A tryptophan on a loop beside the helices of the COX assembly mitochondrial protein from Blastocladiales is the landmark of the site studied here. The binder is a nanobody, and residues are numbered sequentially along each chain, without an antibody numbering scheme. Every structure and binding effect described here is computed, and none has been measured.

Target sequence: MKTLTRRDEEEVLKAVRKEALLKCDDLVKAYTECCAGRWVSVAWKCRTQLRAMNECLHPHTSEAVMDAKRQEILARKTATSASEPQSSQQ

Starting nanobody: EVQLVESGGGLVQTGDSLRLSCAASGSLAGADQVAWFRQAPGKQRELVARVLSELITQYADFAKVRFTISRDTAKQTVYLQMSSLRPEDTAVYYCAVALGGGGYWGQGTQVTVSS

That tryptophan is the target's Trp39, initially surrounded by binder residues Gln33, Ala35, Phe37, Arg50, Ala96, Ala98 and Trp105. The binder's CDR2 loop lies along the neighbouring helices, around target Tyr31. Each mutant is built from the best design so far, called the reference, and compared with it. All substitutions are in the binder.

## Positions 32, 35 and 52

What is the effect of Asp32Glu + Ala35Ser + Leu52Val on binding? Predicted binding suffers, and the starting design remains the reference.

In CDR1, Asp32 rests against target Ala43 and Ala35 against Trp39. In CDR2, Leu52 covers target Tyr31, Thr32 and Cys35. The mutant cannot be placed reliably on the target. A shorter valine or a polar serine may suit these surfaces poorly, but no single substitution can be blamed.

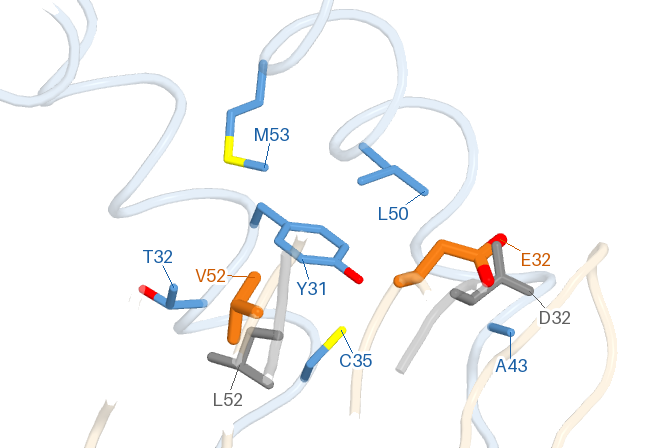
Leu52Val and Asp32Glu near target Tyr31, Cys35 and Ala43, with old side chains gray, new ones orange and target residues blue. Here and below, any dashes link polar atoms that lie close in one sampled model; only those that persist from model to model count as bonds in the text.

## Positions 34, 56 and 102

After Val34Met + Ile56Leu + Gly102Arg, does the binder hold the target more or less avidly? Apparently neither; predicted binding looks unchanged, so the reference stays.

Methionine at CDR1 position 34 only grazes target Trp39, as valine does. Leu56 in CDR2 keeps target Val28 and Met53 but loses Leu21, while Arg102 in CDR3 just reaches Ala43. The effects may be small or may cancel.

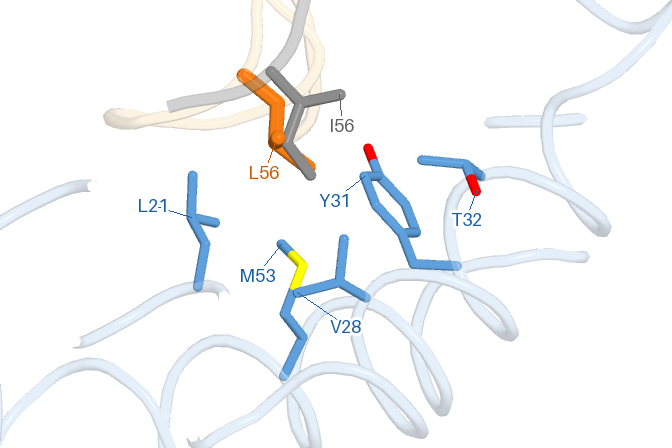
Ile56Leu beside target Leu21, Val28 and Met53.

## Position 32

Is the Asp32Tyr mutant a weaker or stronger partner? Neither, by prediction, and it is set aside.

The aromatic ring meets target Ala43 just as the acid does. With only a methyl side chain opposite, the extra bulk seems to find little to use.

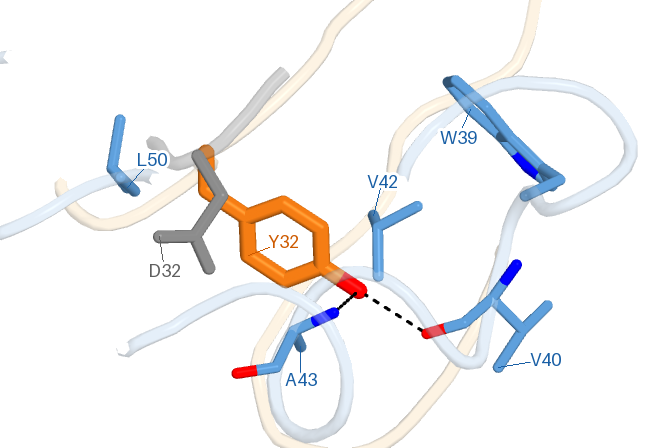
Asp32Tyr near target Val42 and Ala43.

## Position 34

Were the binder to carry Val34Ile, how would it fare? It is predicted to do better, and it becomes the reference.

Valine only skims target Trp39, and isoleucine makes no consistent target contact. Elsewhere, binder Gln33 gains a hydrogen bond to the Trp39 backbone, Ser53 gains one to target Tyr31, and Ile56 settles against that ring. Binder Arg50 leaves Trp39, and Leu55 slips from target Arg17 and Leu57. The extra methyl may act indirectly, adjusting how the loops sit.

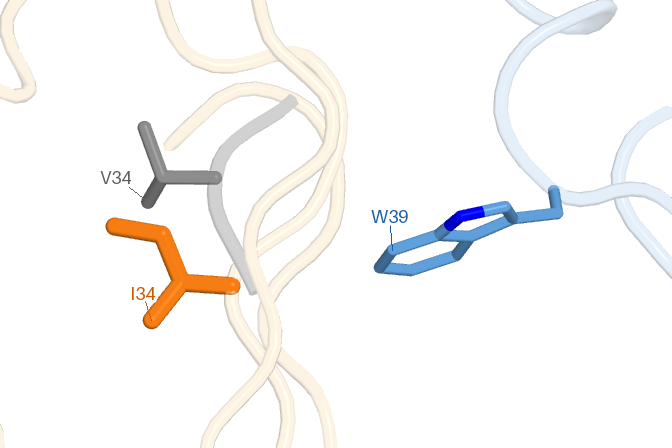
Val34Ile and target Trp39.

## Position 56

True or false: with Ile56Leu, the binder no longer binds as well as the reference. True; it is predicted to bind far less well and is dropped.

Ile56 touches target Val28, Tyr31, Thr32 and Met53, and leucine keeps all but Thr32. Binder Ser53 loses its bond to Tyr31 and Trp105 leaves target Trp39, although Leu52 and Leu55 regain contacts. Isoleucine's branching may fit this arrangement better. The same swap was tolerated earlier alongside other substitutions, so context seems to matter.

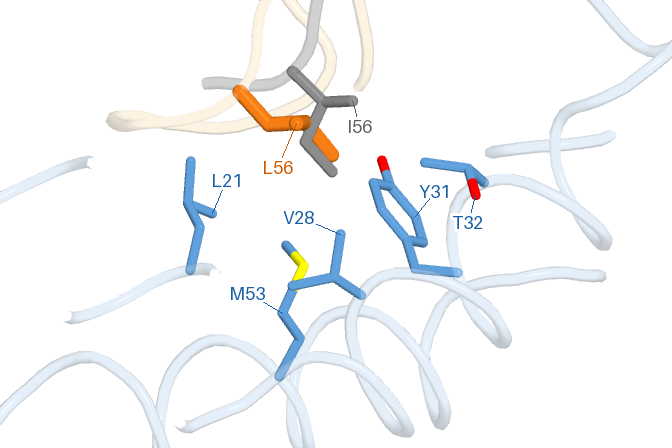
Ile56Leu among target Val28, Tyr31, Thr32 and Met53.

## Position 55

If the budget covers only mutants that improve binding, does Leu55Phe qualify? It doesn't; predicted binding goes down.

Leu55 in CDR2 lightly brushes target Leu21, Asn54 and Leu57, whereas phenylalanine presses against Arg17, Leu21, Leu57 and Thr61. However, binder Ser53 loses its bond to Tyr31, and Ala98 leaves Trp39. The ring may win local contact at the cost of the wider fit.

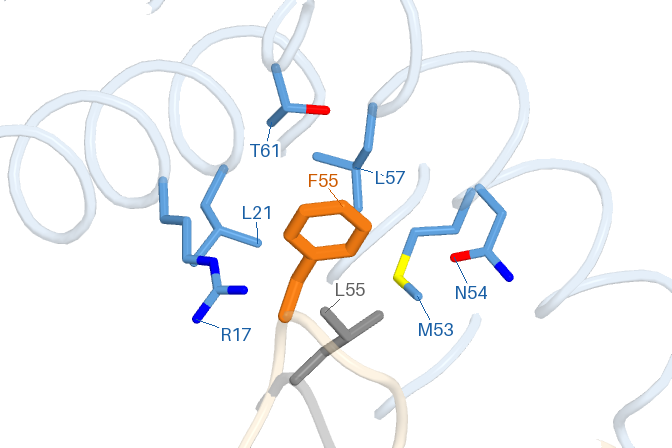
Leu55Phe near target Arg17, Leu21, Leu57 and Thr61.

## Position 96

What does Ala96Leu do to binding? Predicted binding suffers badly, so the reference stands.

Ala96, at the base of CDR3, sits against target Trp39. Leucine also reaches Val40, but binder Gln33 stops resting against Trp39, and Ser53 and Ile56 lose contacts with target Tyr31. The larger side chain probably crowds the tryptophan and shifts the binder.

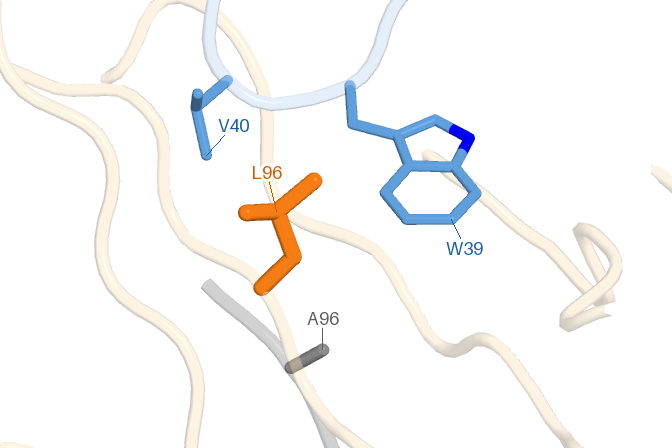
Ala96Leu beside target Trp39 and Val40.

## Positions 33, 53 and 98

With Gln33Glu + Ser53Ile + Ala98Met, is binding more or less avid? Much less avid, the prediction suggests, and the mutant is discarded.

In the reference, Gln33 hydrogen-bonds to the backbone of target Arg38 and Trp39, Ser53 bonds to Tyr31, and Ala98 meets Trp39 and Val40. No dependable pose emerges for the mutant. A charge beside the tryptophan or added bulk at either small residue could be responsible.

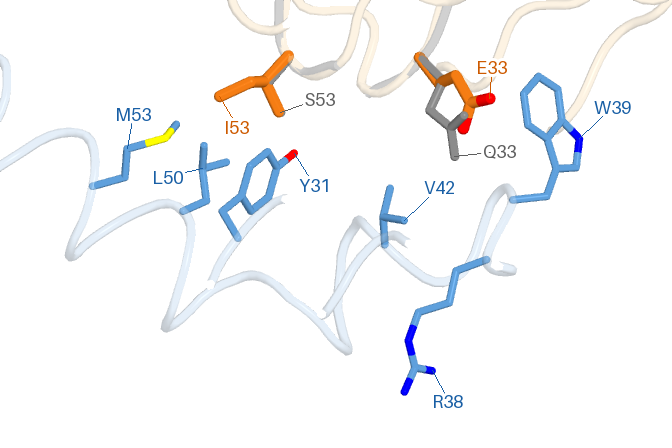
Gln33Glu and Ser53Ile laid onto the earlier pose, near target Tyr31, Arg38 and Trp39.

## Position 33

Does Gln33Ile make a weaker or stronger partner? Stronger, according to the prediction, and it becomes the reference.

Isoleucine gives up glutamine's hydrogen bonds to the target backbone but still lies against Trp39 and Val42. Both are hydrophobic, so a branched hydrocarbon plausibly suits them better than an amide, which must shed water to bind.

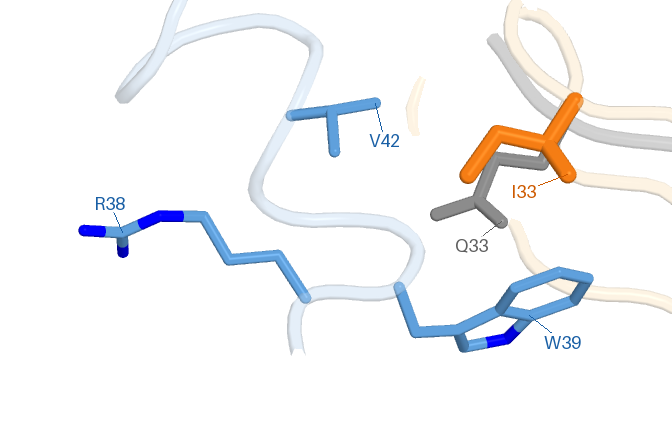
Gln33Ile beside target Arg38, Trp39 and Val42.

## Positions 52, 101 and 103

How would a binder carrying Leu52Gln + Gly101Val + Gly103Leu fare? It is expected to do far worse than the reference, which stays.

Leu52 covers target Tyr31, Thr32 and Cys35, while both CDR3 glycines pass close to Val40. The mutant has no trustworthy placement. Lost hydrophobic cover and a crowded CDR3 are both possible causes.

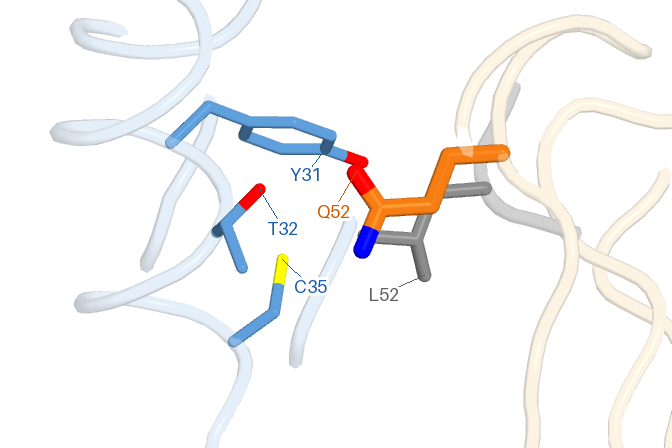
Leu52Gln near target Tyr31, Thr32 and Cys35.

## Position 58

True or false: Gln58Asp weakens binding. False; the mutant is predicted to bind about as well, and the reference is kept.

Either residue at this CDR2 position only grazes target Thr32, though binder Ile56 loses touch with that threonine in the mutant. Position 58 seems peripheral enough to tolerate a charge.

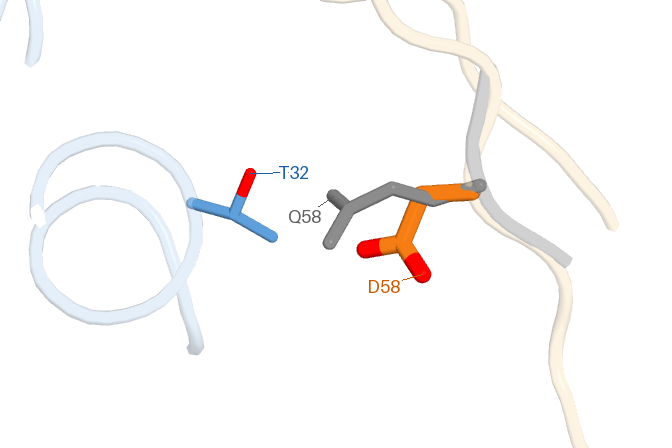
Gln58Asp near target Thr32.

## Positions 32, 54 and 97

Does Asp32Glu + Glu54Gln + Val97Asn earn a place on a budget reserved for improvements? It doesn't; predicted binding falls sharply.

Asp32 lies against target Val42 and Ala43, whereas glutamate hydrogen-bonds to target Asn54. Binder Gln54 loses a faint contact with Arg17, and Asn97 skims Trp39 as valine does. Despite small gains elsewhere, binder Leu52 leaves target Thr32, and Ile56 leaves Val28 and Tyr31. This suggests a shifted binder, with the responsible substitution unknown.

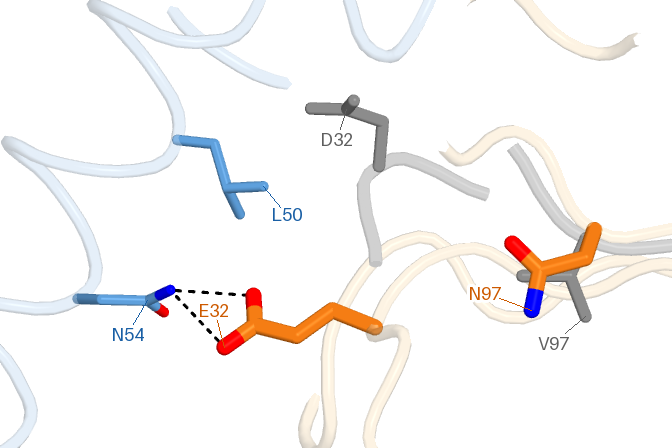
Asp32Glu and Val97Asn near target Leu50 and Asn54, with the old binder laid onto the new pose.

## Position 101

How does Gly101Leu affect binding? Predicted binding is essentially unaltered, so glycine stays.

Glycine hardly meets target Val40, while leucine reaches Trp44. There is apparently room here, but the new hydrophobic contact brings no net benefit.

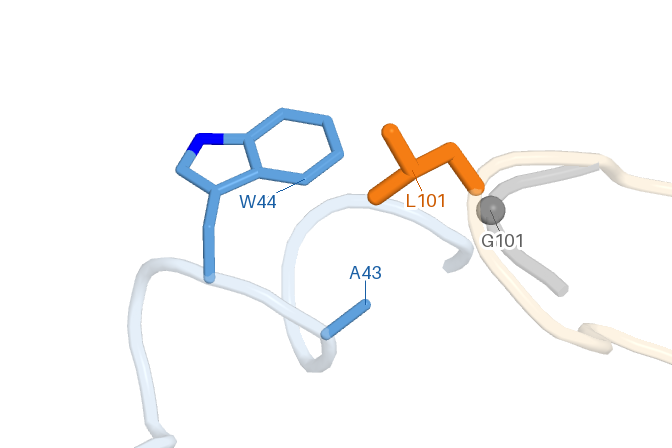
Gly101Leu near target Ala43 and Trp44.

## Position 96 again

After Ala96Met, does the binder bind more or less avidly? Far less avidly in the model, and alanine stays.

Alanine fits against target Trp39, but with methionine the complex has no convincing pose. Together with the leucine result, this suggests too little space for a long side chain, even a flexible one.

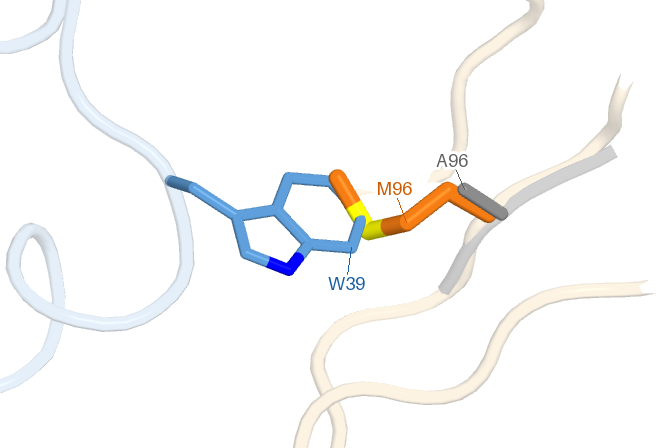
Ala96Met laid onto the earlier pose, beside target Trp39.

## Position 103

Is the Gly103Glu mutant a weaker or stronger partner? Much weaker, by prediction, and it is not kept.

Glycine lightly touches target Trp39 and Val40. Glutamate hydrogen-bonds to the side chain and backbone of target Ser41. Although binder Leu52 and Leu55 gain contacts, Ala98 loses Trp39 and Val40, and Ile56 loses Tyr31. Making room for a side chain may pull CDR3 off the tryptophan.

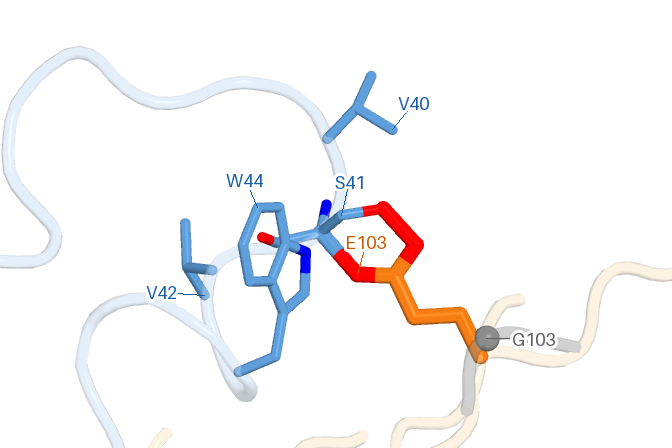
Gly103Glu near target Val40 and Ser41, with the old binder laid onto the new pose.

## Positions 53, 55 and 102

Were the binder to carry Ser53Ala + Leu55Ile + Gly102Arg, how would it compare? It is predicted to beat the reference, and all three substitutions are carried forward.

Ala53 gives up serine's hydrogen bond but stays against target Tyr31. Ile55 extends leucine's contact with target Arg17 to Leu21 and Leu57. Arg102, like glycine, only brushes Val40. Better hydrophobic fit in CDR2 is a plausible explanation, though no mutant isolates it.

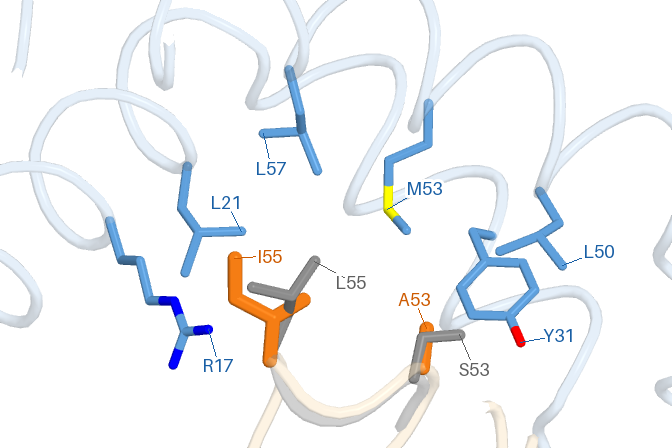
Leu55Ile and Ser53Ala near target Arg17, Leu21, Tyr31 and Leu57.

## Position 103 again

True or false: with Gly103Ile, the binder falls short of the reference. True; predicted binding is far poorer, so glycine stays.

Glycine sits at the edge of target Trp39 and Val40, and isoleucine leaves the binder without a reliable pose. Since charged and hydrophobic replacements both fare badly, glycine's small size or backbone freedom is probably what matters.

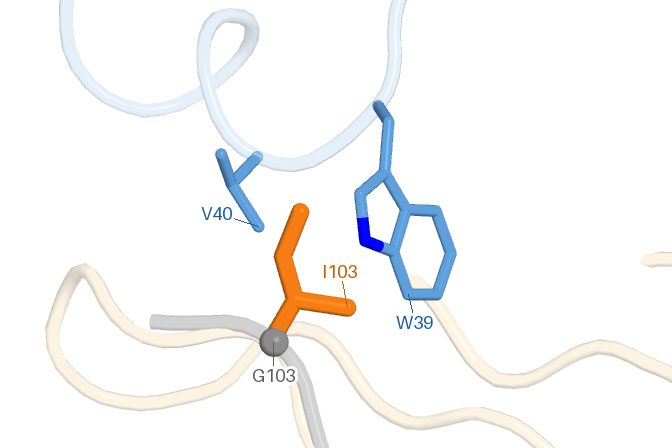
Gly103Ile laid onto the earlier pose, near target Trp39 and Val40.

## Position 54

If only improvements are worth paying for, does Glu54Met qualify? It doesn't; predicted binding is flat.

Glu54 in CDR2 makes faint contact with target Arg17, and methionine has no consistent partner. Binder Arg71 now lies near the like-charged Arg17, without an evident net penalty. The acid seems to contribute little.

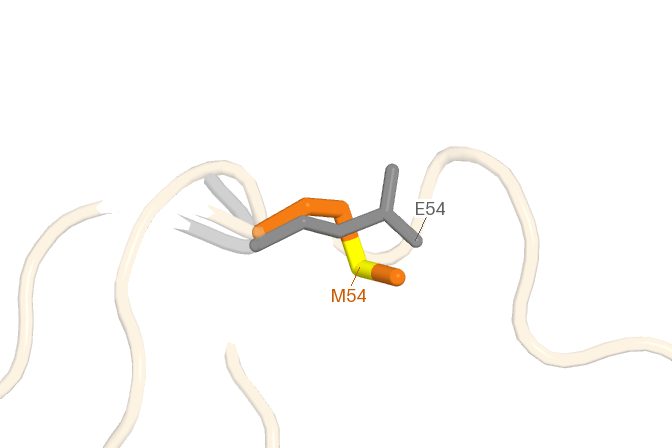
Glu54Met, with no target residue close enough to be drawn.

## Position 101 again

What is the effect of Gly101Ala? Predicted binding stays about the same, and the reference is unchanged.

Glycine skims target Val40, Ala43 and Trp44, while alanine rests against Trp44. As with leucine, reaching this second tryptophan appears to add little.

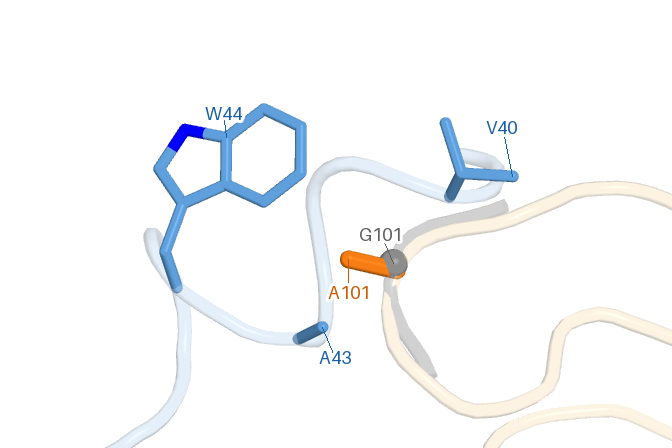
Gly101Ala near target Val40, Ala43 and Trp44.

## What the target wants

The best design carries Gln33Ile + Val34Ile + Ser53Ala + Leu55Ile + Gly102Arg. It is predicted to bind far better than the starting nanobody, with a confidently modelled interface.

Final nanobody: EVQLVESGGGLVQTGDSLRLSCAASGSLAGADIIAWFRQAPGKQRELVARVLAEIITQYADFAKVRFTISRDTAKQTVYLQMSSLRPEDTAVYYCAVALGGRGYWGQGTQVTVSS

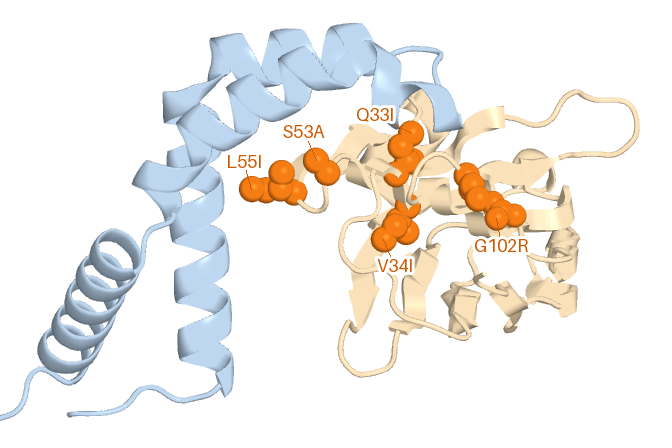
The final complex, with the target pale blue, the binder pale orange and side chains that differ from the start as orange spheres.

The predictions favor a close, mostly hydrophobic fit at two patches. Around target Trp39, they favor isoleucine at binder position 33, small alanines at 96 and 98, and the framework's Trp105. Isoleucine at 34 appears to help indirectly, and Asp32 borders target Val42 and Ala43.

Along the helices, binder Leu52, Ala53 and Ile56 together cover target Val28, Tyr31, Thr32, Cys35 and Met53. Binder Ile55 meets Arg17, Leu21 and Leu57, and Arg50 hydrogen-bonds to the Cys35 backbone. Positions 54, 58 and 101 tolerate the substitutions tried without a predicted gain.

The predictions argue against bulk at 96, replacing Gly103, phenylalanine at 55 and, once Ile34 is present, leucine at 56. They also warn against adding a contact or hydrogen bond that loosens the fit around target Trp39 and Tyr31.